Mutating a minibinder against NTF2-related export protein

The target is NTF2-related export protein from Flustrina.

Target sequence: MTALLLSEKENFKFSEASEAATQFSKIFYERYDGRRQDLEKLYMLDATLIWNGNSVSGAANICKYLAELPPSGNTKVECIDCQPLPDDLTEGRTSMVVNVMGVIRYATRKPQSVPFTETFIMTTQSSNAGSIVWKIAKDCFRLIE

Starting binder sequence: MREMLDPASPEHRALVRNVAARLLELDEASRRERGGGGDKAVPRILQALLRAPSSFRFQRIRR

Predicted structure:
Amino acid sequence: MTALLLSEKENFKFSEASEAATQFSKIFYERYDGRRQDLEKLYMLDATLIWNGNSVSGAANICKYLAELPPSGNTKVECIDCQPLPDDLTEGRTSMVVNVMGVIRYATRKPQSVPFTETFIMTTQSSNAGSIVWKIAKDCFRLIE
Amino acid sequence: MREMLDPASPEHRALVRNVAARLLELDEASRRERGGGGDKAVPRILQALLRAPSSFRFQRIRR
């Protein structure tokens, strides 16, 4: 009985994580490409970012940093790899690691497609309305050149 | 030609380990700035990724 329940729970958790990672990545890069001021709410207040080797701490600072980067457009997500995390590692908080690989295009430079990798460490927060909201705790981005 | 990393490859494990190491260093510095405290789950995640990356089986969602 218990082993079957754990197996079903693990399968459901993986399915939920995959759906969340897909939807989150779509929202993230849509905002990055067109409305960077709306990225701040995707980060936890105390989130941290390493952007191409540059370290930034805090959601407000991260959003300001990203808004100052060259404008981008038509980011192509080529693959998403997802790992939901076990509850005992995270003290019962629903968490996942998401690796994204794709191509970003910077419109104000020579129209160059640049491959990238990005890793999100994500966790959930409960809203006052009881809904589950995914947020970025840690973010590591690197252009591949 | 750019190659996609296979999540089962040693190269993917190295990527995960390097990312975890960089993020853990930044998290520790950030905690010192706040006077300690904060979320203990994230450092555990980063330590696990750094120390035993092969224990994590990433699943590719898009192909």

All structures and binding outcomes here are computed predictions, not measurements.

Step 1 mutates the starting binder with D39S and Q59E. In simulations of the complex, the variant binds less favorably than the start, which remains the current lead. Binder position 39, in helix 2, trades a salt bridge with target R93 for a hydrogen bond to target E91. In binder strand 2, E59 keeps the packing on target F14 and the backbone bond to C82. The lost charge pair may be the cost.

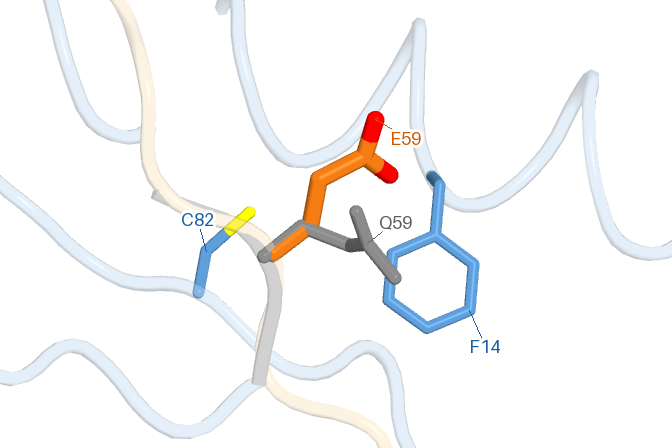
Q59E beside target F14 and C82, with the old side chain gray, the new one orange and target residues blue. The close-ups each come from a single predicted structure, whose polar contacts are dashed; a bond that most other predictions lack is treated as absent in the text.

Step 2 tries M4D and I61M. This variant seems, by prediction, to bind less strongly than the current lead. Binder M4 lies against target E78, C79 and M101, whereas the short, charged aspartate finds no lasting partner. Binder M61 keeps the isoleucine's contacts with target S18, I80 and C82, so I suspect position 4.

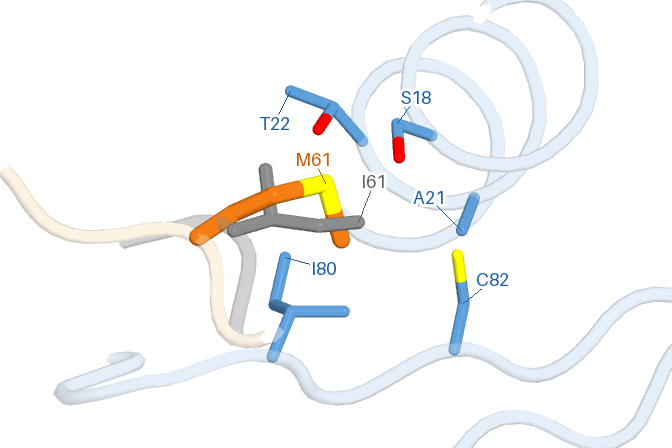
I61M among target S18, T22, I80 and C82.

Step 3 combines D27H and F56I. Assessed for target binding, the variant is predicted to be far weaker than the current lead, and it cannot be placed reliably. In the lead, binder D27 forms a salt bridge with target K138, and binder F56 covers target Q83, L85 and L89. Losing either the charge or the broad ring could matter.

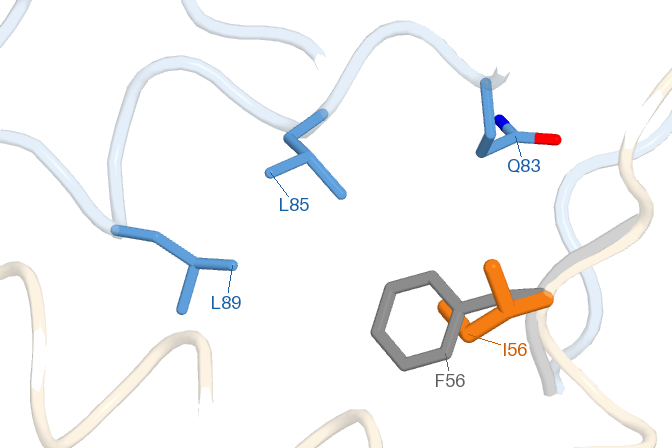
F56I near target Q83, L85 and L89.

Step 4 pairs F56I with F58Y. I'd call this a heavy loser for predicted binding against the current lead. No dependable bound structure emerges. The binder's original F58 rests on target D81, C82, Q83 and V97, where an added hydroxyl might fit poorly, but its effect cannot be separated from that of F56I.

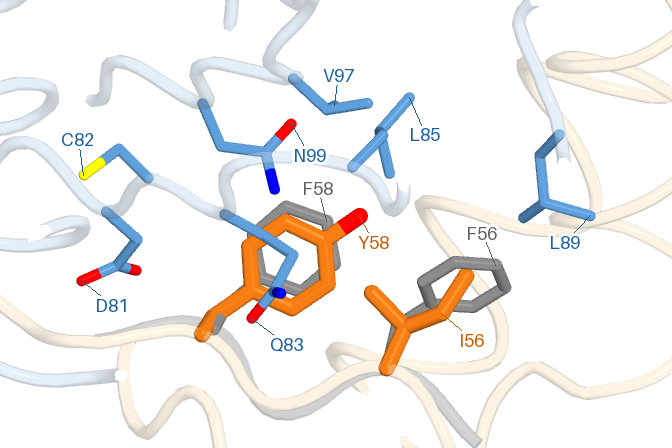
F58Y and F56I with target D81, Q83, L85, L89 and V97.

Step 5 introduces L15Y and F58N. In simulations, the variant binds far less favorably than the current lead, and its placement is uncertain. Binder L15 only grazes target T117, while binder F58 is well packed. Replacing that ring with a small polar amide is the likelier problem, though the tyrosine could also crowd the interface.

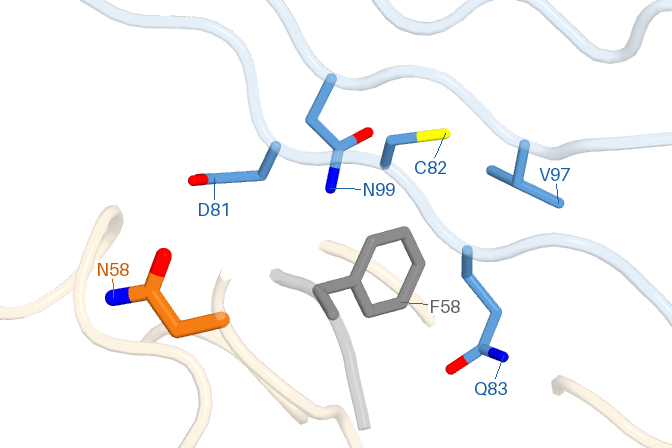
F58N, overlaid on the earlier pose, near target D81, Q83 and V97.

Step 6 tests D39S with Q59M. The modelled variant seems to bind less strongly than the current lead. Binder M59 preserves the contacts with target F14 and C82, and binder S39 again bonds to target E91 in place of the bridge to R93. The same loss with two different substitutions at 59 points toward D39S.

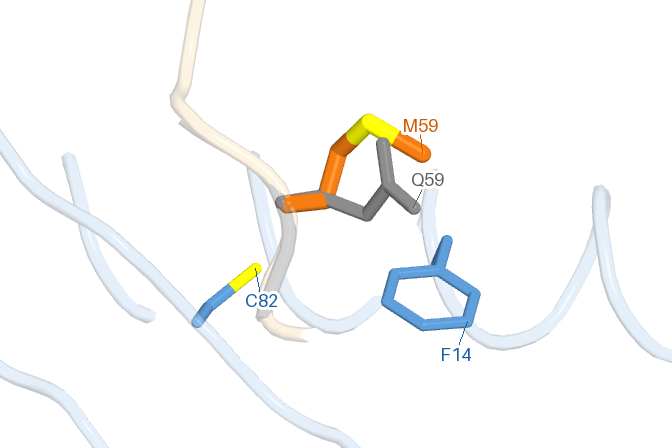
Q59M beside target F14 and C82.

Step 7 makes L26D and F56I. Computed binding to the target is weaker than for the current lead. Binder L26 packs against target T48, I50 and S55; the aspartate keeps I50 and hydrogen-bonds to S55. Binder I56 reaches target Q83 but neither L85 nor L89, and binder H12 loses its bond to target N99. Reduced nonpolar packing is a plausible cause. This variant does dock, so F56I does not always abolish the pose.

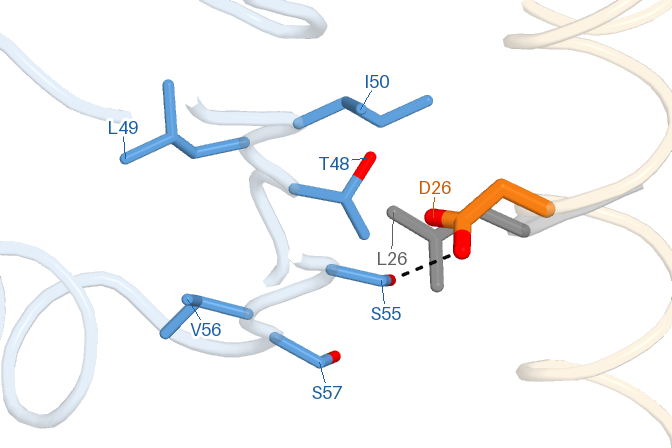
L26D near target T48, I50 and S55.

Step 8 brings in R22K and I61P. I'd call the pair a large predicted loss against the current lead, with no trustworthy pose. Binder R22 merely brushes target I50, but binder I61 pairs backbone to backbone with target I80. Proline lacks an amide hydrogen and suits strands poorly, so it probably disrupts this pairing.

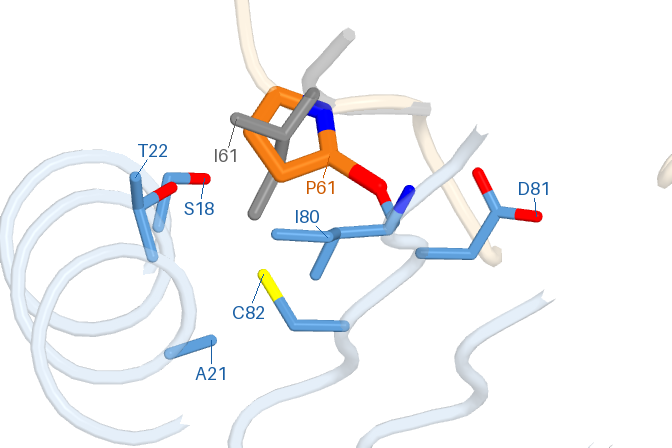
I61P beside target S18, I80 and C82.

Step 9 applies R57A and R60F. The simulated variant binds far less favorably than the current lead and has no well-defined placement. Binder R57 bonds to target Q83 through its backbone, which alanine could also do. Binder R60 uses its side chain in a salt bridge with target D81, which phenylalanine cannot replace, making R60F the stronger suspect.

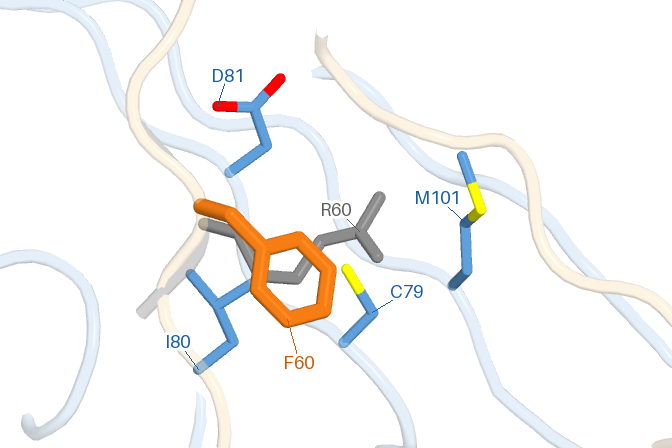
R60F near target C79, D81 and M101.

Step 10 tries F56E and R62L. It seems from the prediction that this variant binds far less strongly than the current lead. Its pose is too uncertain to read. In the lead, binder R62 only skims target V77 through I80. F56E would put a charge against target L85 and L89, which is probably the larger insult.

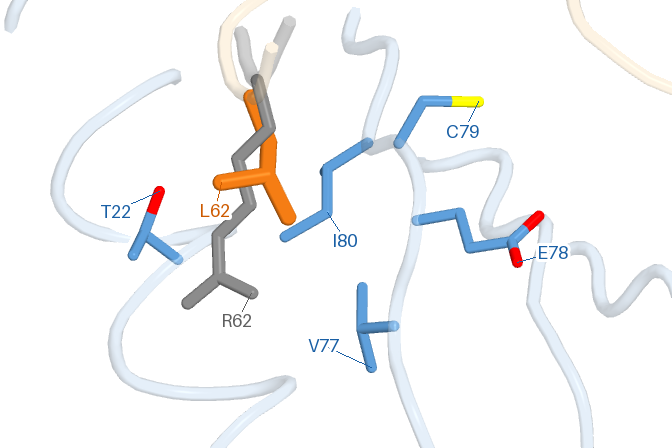
R62L near target V77, E78, C79 and I80.

Step 11 combines V42I and R63F. Assessed for target binding, the variant is predicted to be stronger than the current lead and replaces it. Binder I42 keeps target K138 and adds A137. Binder R63 has no stable contact, but F63 lies against target T22, V77, E78, C79 and I80 and makes a backbone bond with E78. Longer strand pairing and a covered nonpolar patch could explain the gain, though neither mutation is tested alone.

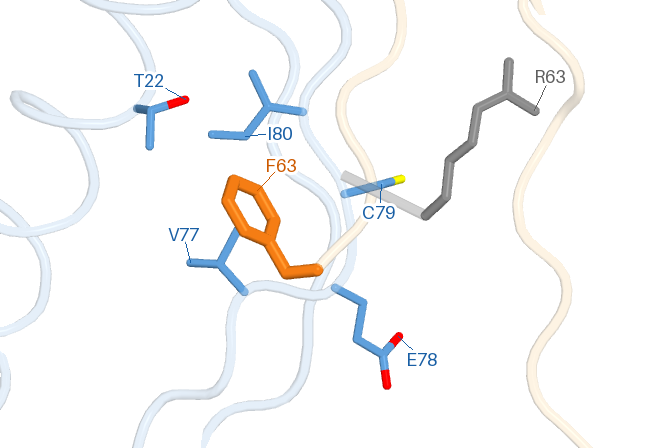
R63F with target T22, V77, E78 and I80, the old binder overlaid on the new pose.

Step 12 adds M4L and F58T to this lead. I'd call them a severe loser for predicted binding. Binder L4 keeps target C79 and M101 but drops E78. Binder T58 hydrogen-bonds to target Q83 but no longer reaches C82 or V97, and binder F56 and R57 lose contacts with Q83. The ring at 58 may help seat the whole loop.

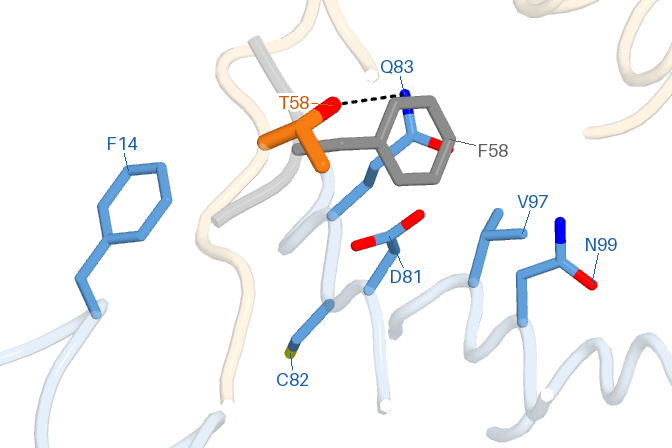
F58T among target D81, C82, Q83 and V97.

Step 13 tests M4A and L49Y. In simulations, the variant binds far less favorably than the current lead. Binder A4 gives up the packing on target E78, C79 and M101, and binder Y49 loses the leucine's contact with target V97. Alanine may be too short and tyrosine too bulky for these sites.

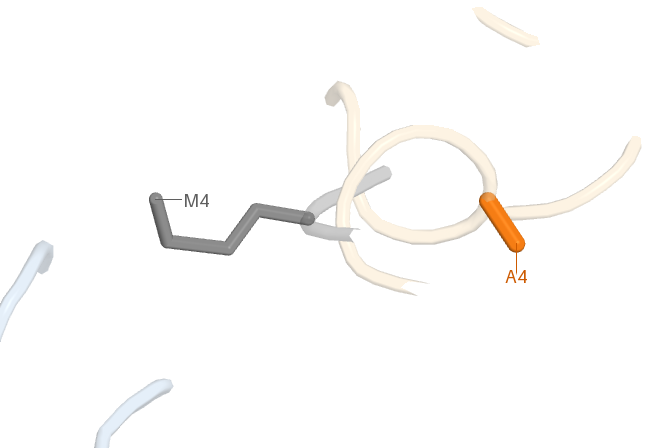
M4A, with the old binder overlaid on the new pose and no target residue close enough to draw.

Step 14 introduces L23R and R57Q. The modelled variant seems to bind far less strongly than the current lead, and no reliable complex results. Binder L23 sits against target I50, K138 and C140, so arginine would bring a positive charge to a largely nonpolar site beside a lysine. R57Q may also disturb packing on target F14.

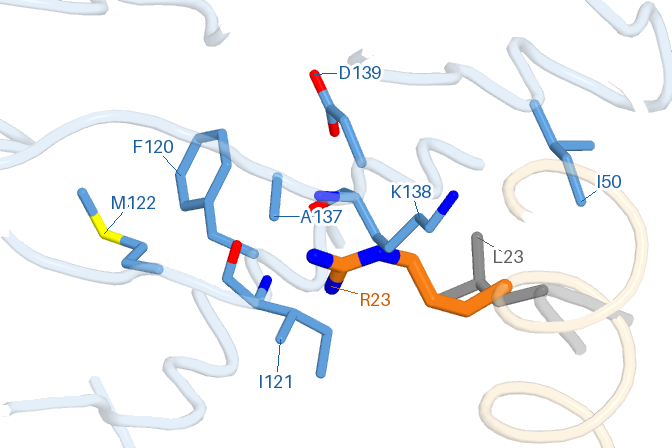
L23R, overlaid on the earlier pose, near target I50, I121 and K138.

Step 15 makes L23A and G38F. Computed binding is far stronger than for the current lead, and both mutations carry forward. Binder A23 loses the leucine's contacts, while binder position 38, previously a loop glycine with no lasting partner, now packs against target T90, R93, S95, I121, T123 and A137. The pose shifts: binder M4 leaves target C79 and M101 for F14, binder L15 meets target D81 and N99, and binder R2 loses its salt bridge with target E78. The gain may come from the ring, the repositioning or both.

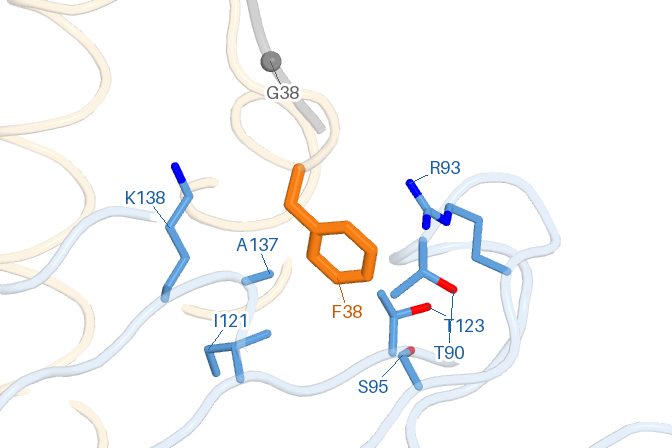
G38F among target T90, R93, I121, T123 and A137, the old binder overlaid on the new pose.

Step 16 applies A23L and E33L. I'd call this a winner for predicted binding, and it becomes the current lead. The restored binder L23 now meets target I121, a different partner than before, and binder F38 adds target K138. Binder position 33 gives up a hydrogen bond to target S57 for only glancing contact with T48, S55 and S57. Renewed packing at 23 looks the likelier benefit.

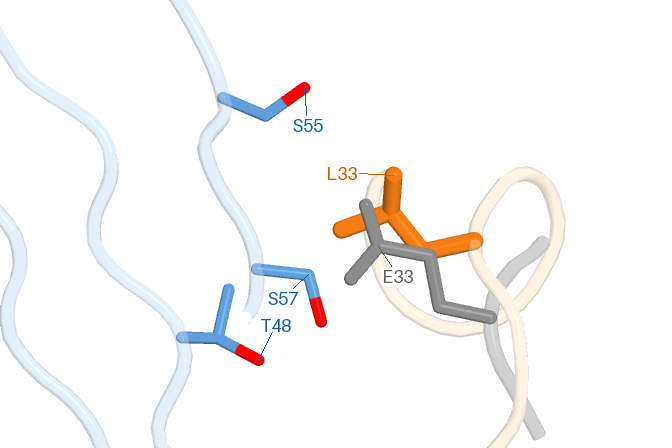
E33L near target T48, S55 and S57.

Step 17 tries R2I and Q59M. In simulations, the variant binds about as favorably as the current lead, which stays. Binder I2 loses the arginine's contact with target S15, while binder M59 retains target F14 and the backbone bond to C82. Neither original side chain appears critical in this pose.

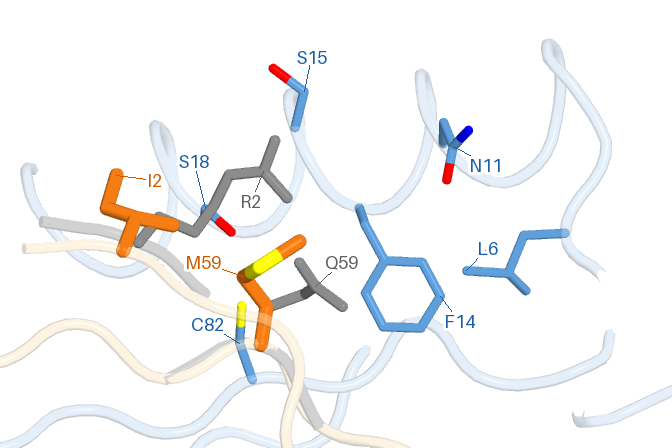
Q59M and R2I near target F14, S15 and C82.

Step 18 pairs F38H with Q59R. The variant seems, by prediction, to bind about as strongly as the current lead and is not kept. Binder H38 holds none of the phenylalanine's contacts steadily, while binder R59 adds hydrogen bonds to target N11 and S15, and binder R2 gains a salt bridge with target E19. These gains may offset the loss, or F38 may matter less than its contacts suggest.

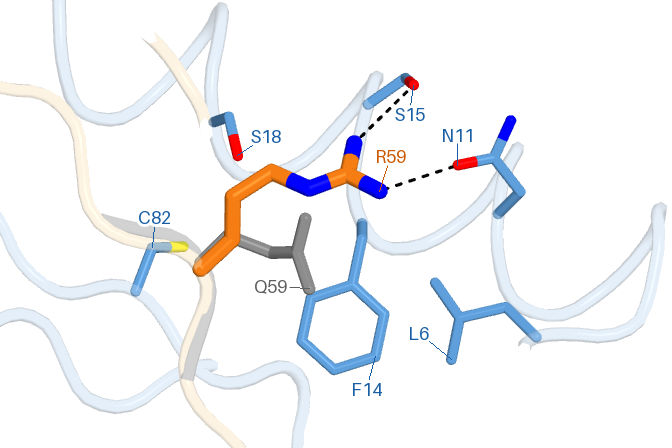
Q59R beside target N11, F14, S15 and C82.

The best design is the lead from step 16. It carries E33L, G38F, V42I and R63F and is predicted to bind far better than the start.

Final binder sequence: MREMLDPASPEHRALVRNVAARLLELDEASRRLRGGGFDKAIPRILQALLRAPSSFRFQRIRF

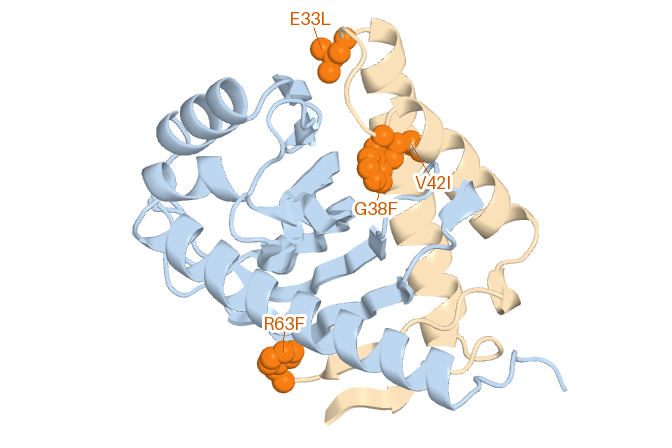
The final complex, with the target pale blue, the binder pale orange and side chains that differ from the start as orange spheres.

The predictions favor a binder whose positions 59, 61 and 63 pair backbone to backbone with target C82, I80 and E78. Along this binder segment they favor arginine at 60 facing target D81, a strand-friendly nonpolar residue at 61 and an aromatic ring at 63 over target V77 and I80. Binder position 59 keeps its backbone bond with every side chain tried. In the preceding loop, phenylalanine is favored at 56 and 58, since every variant replacing either does worse.

Elsewhere in the binder, the predictions favor leucine at 23 and 26 near target I121 and I50, isoleucine at 42, and aspartate at 39 within reach of a target positive charge, first R93 and finally K138. Phenylalanine at 38 accompanies the largest gain, although histidine is tolerated there alongside R59. They disfavor proline in the pairing strand, charges at the nonpolar positions 23, 26 and 56, small polar residues at 58 and, in the earlier pose, replacing binder M4. Because the mutations all come in pairs, each single-position preference remains an inference.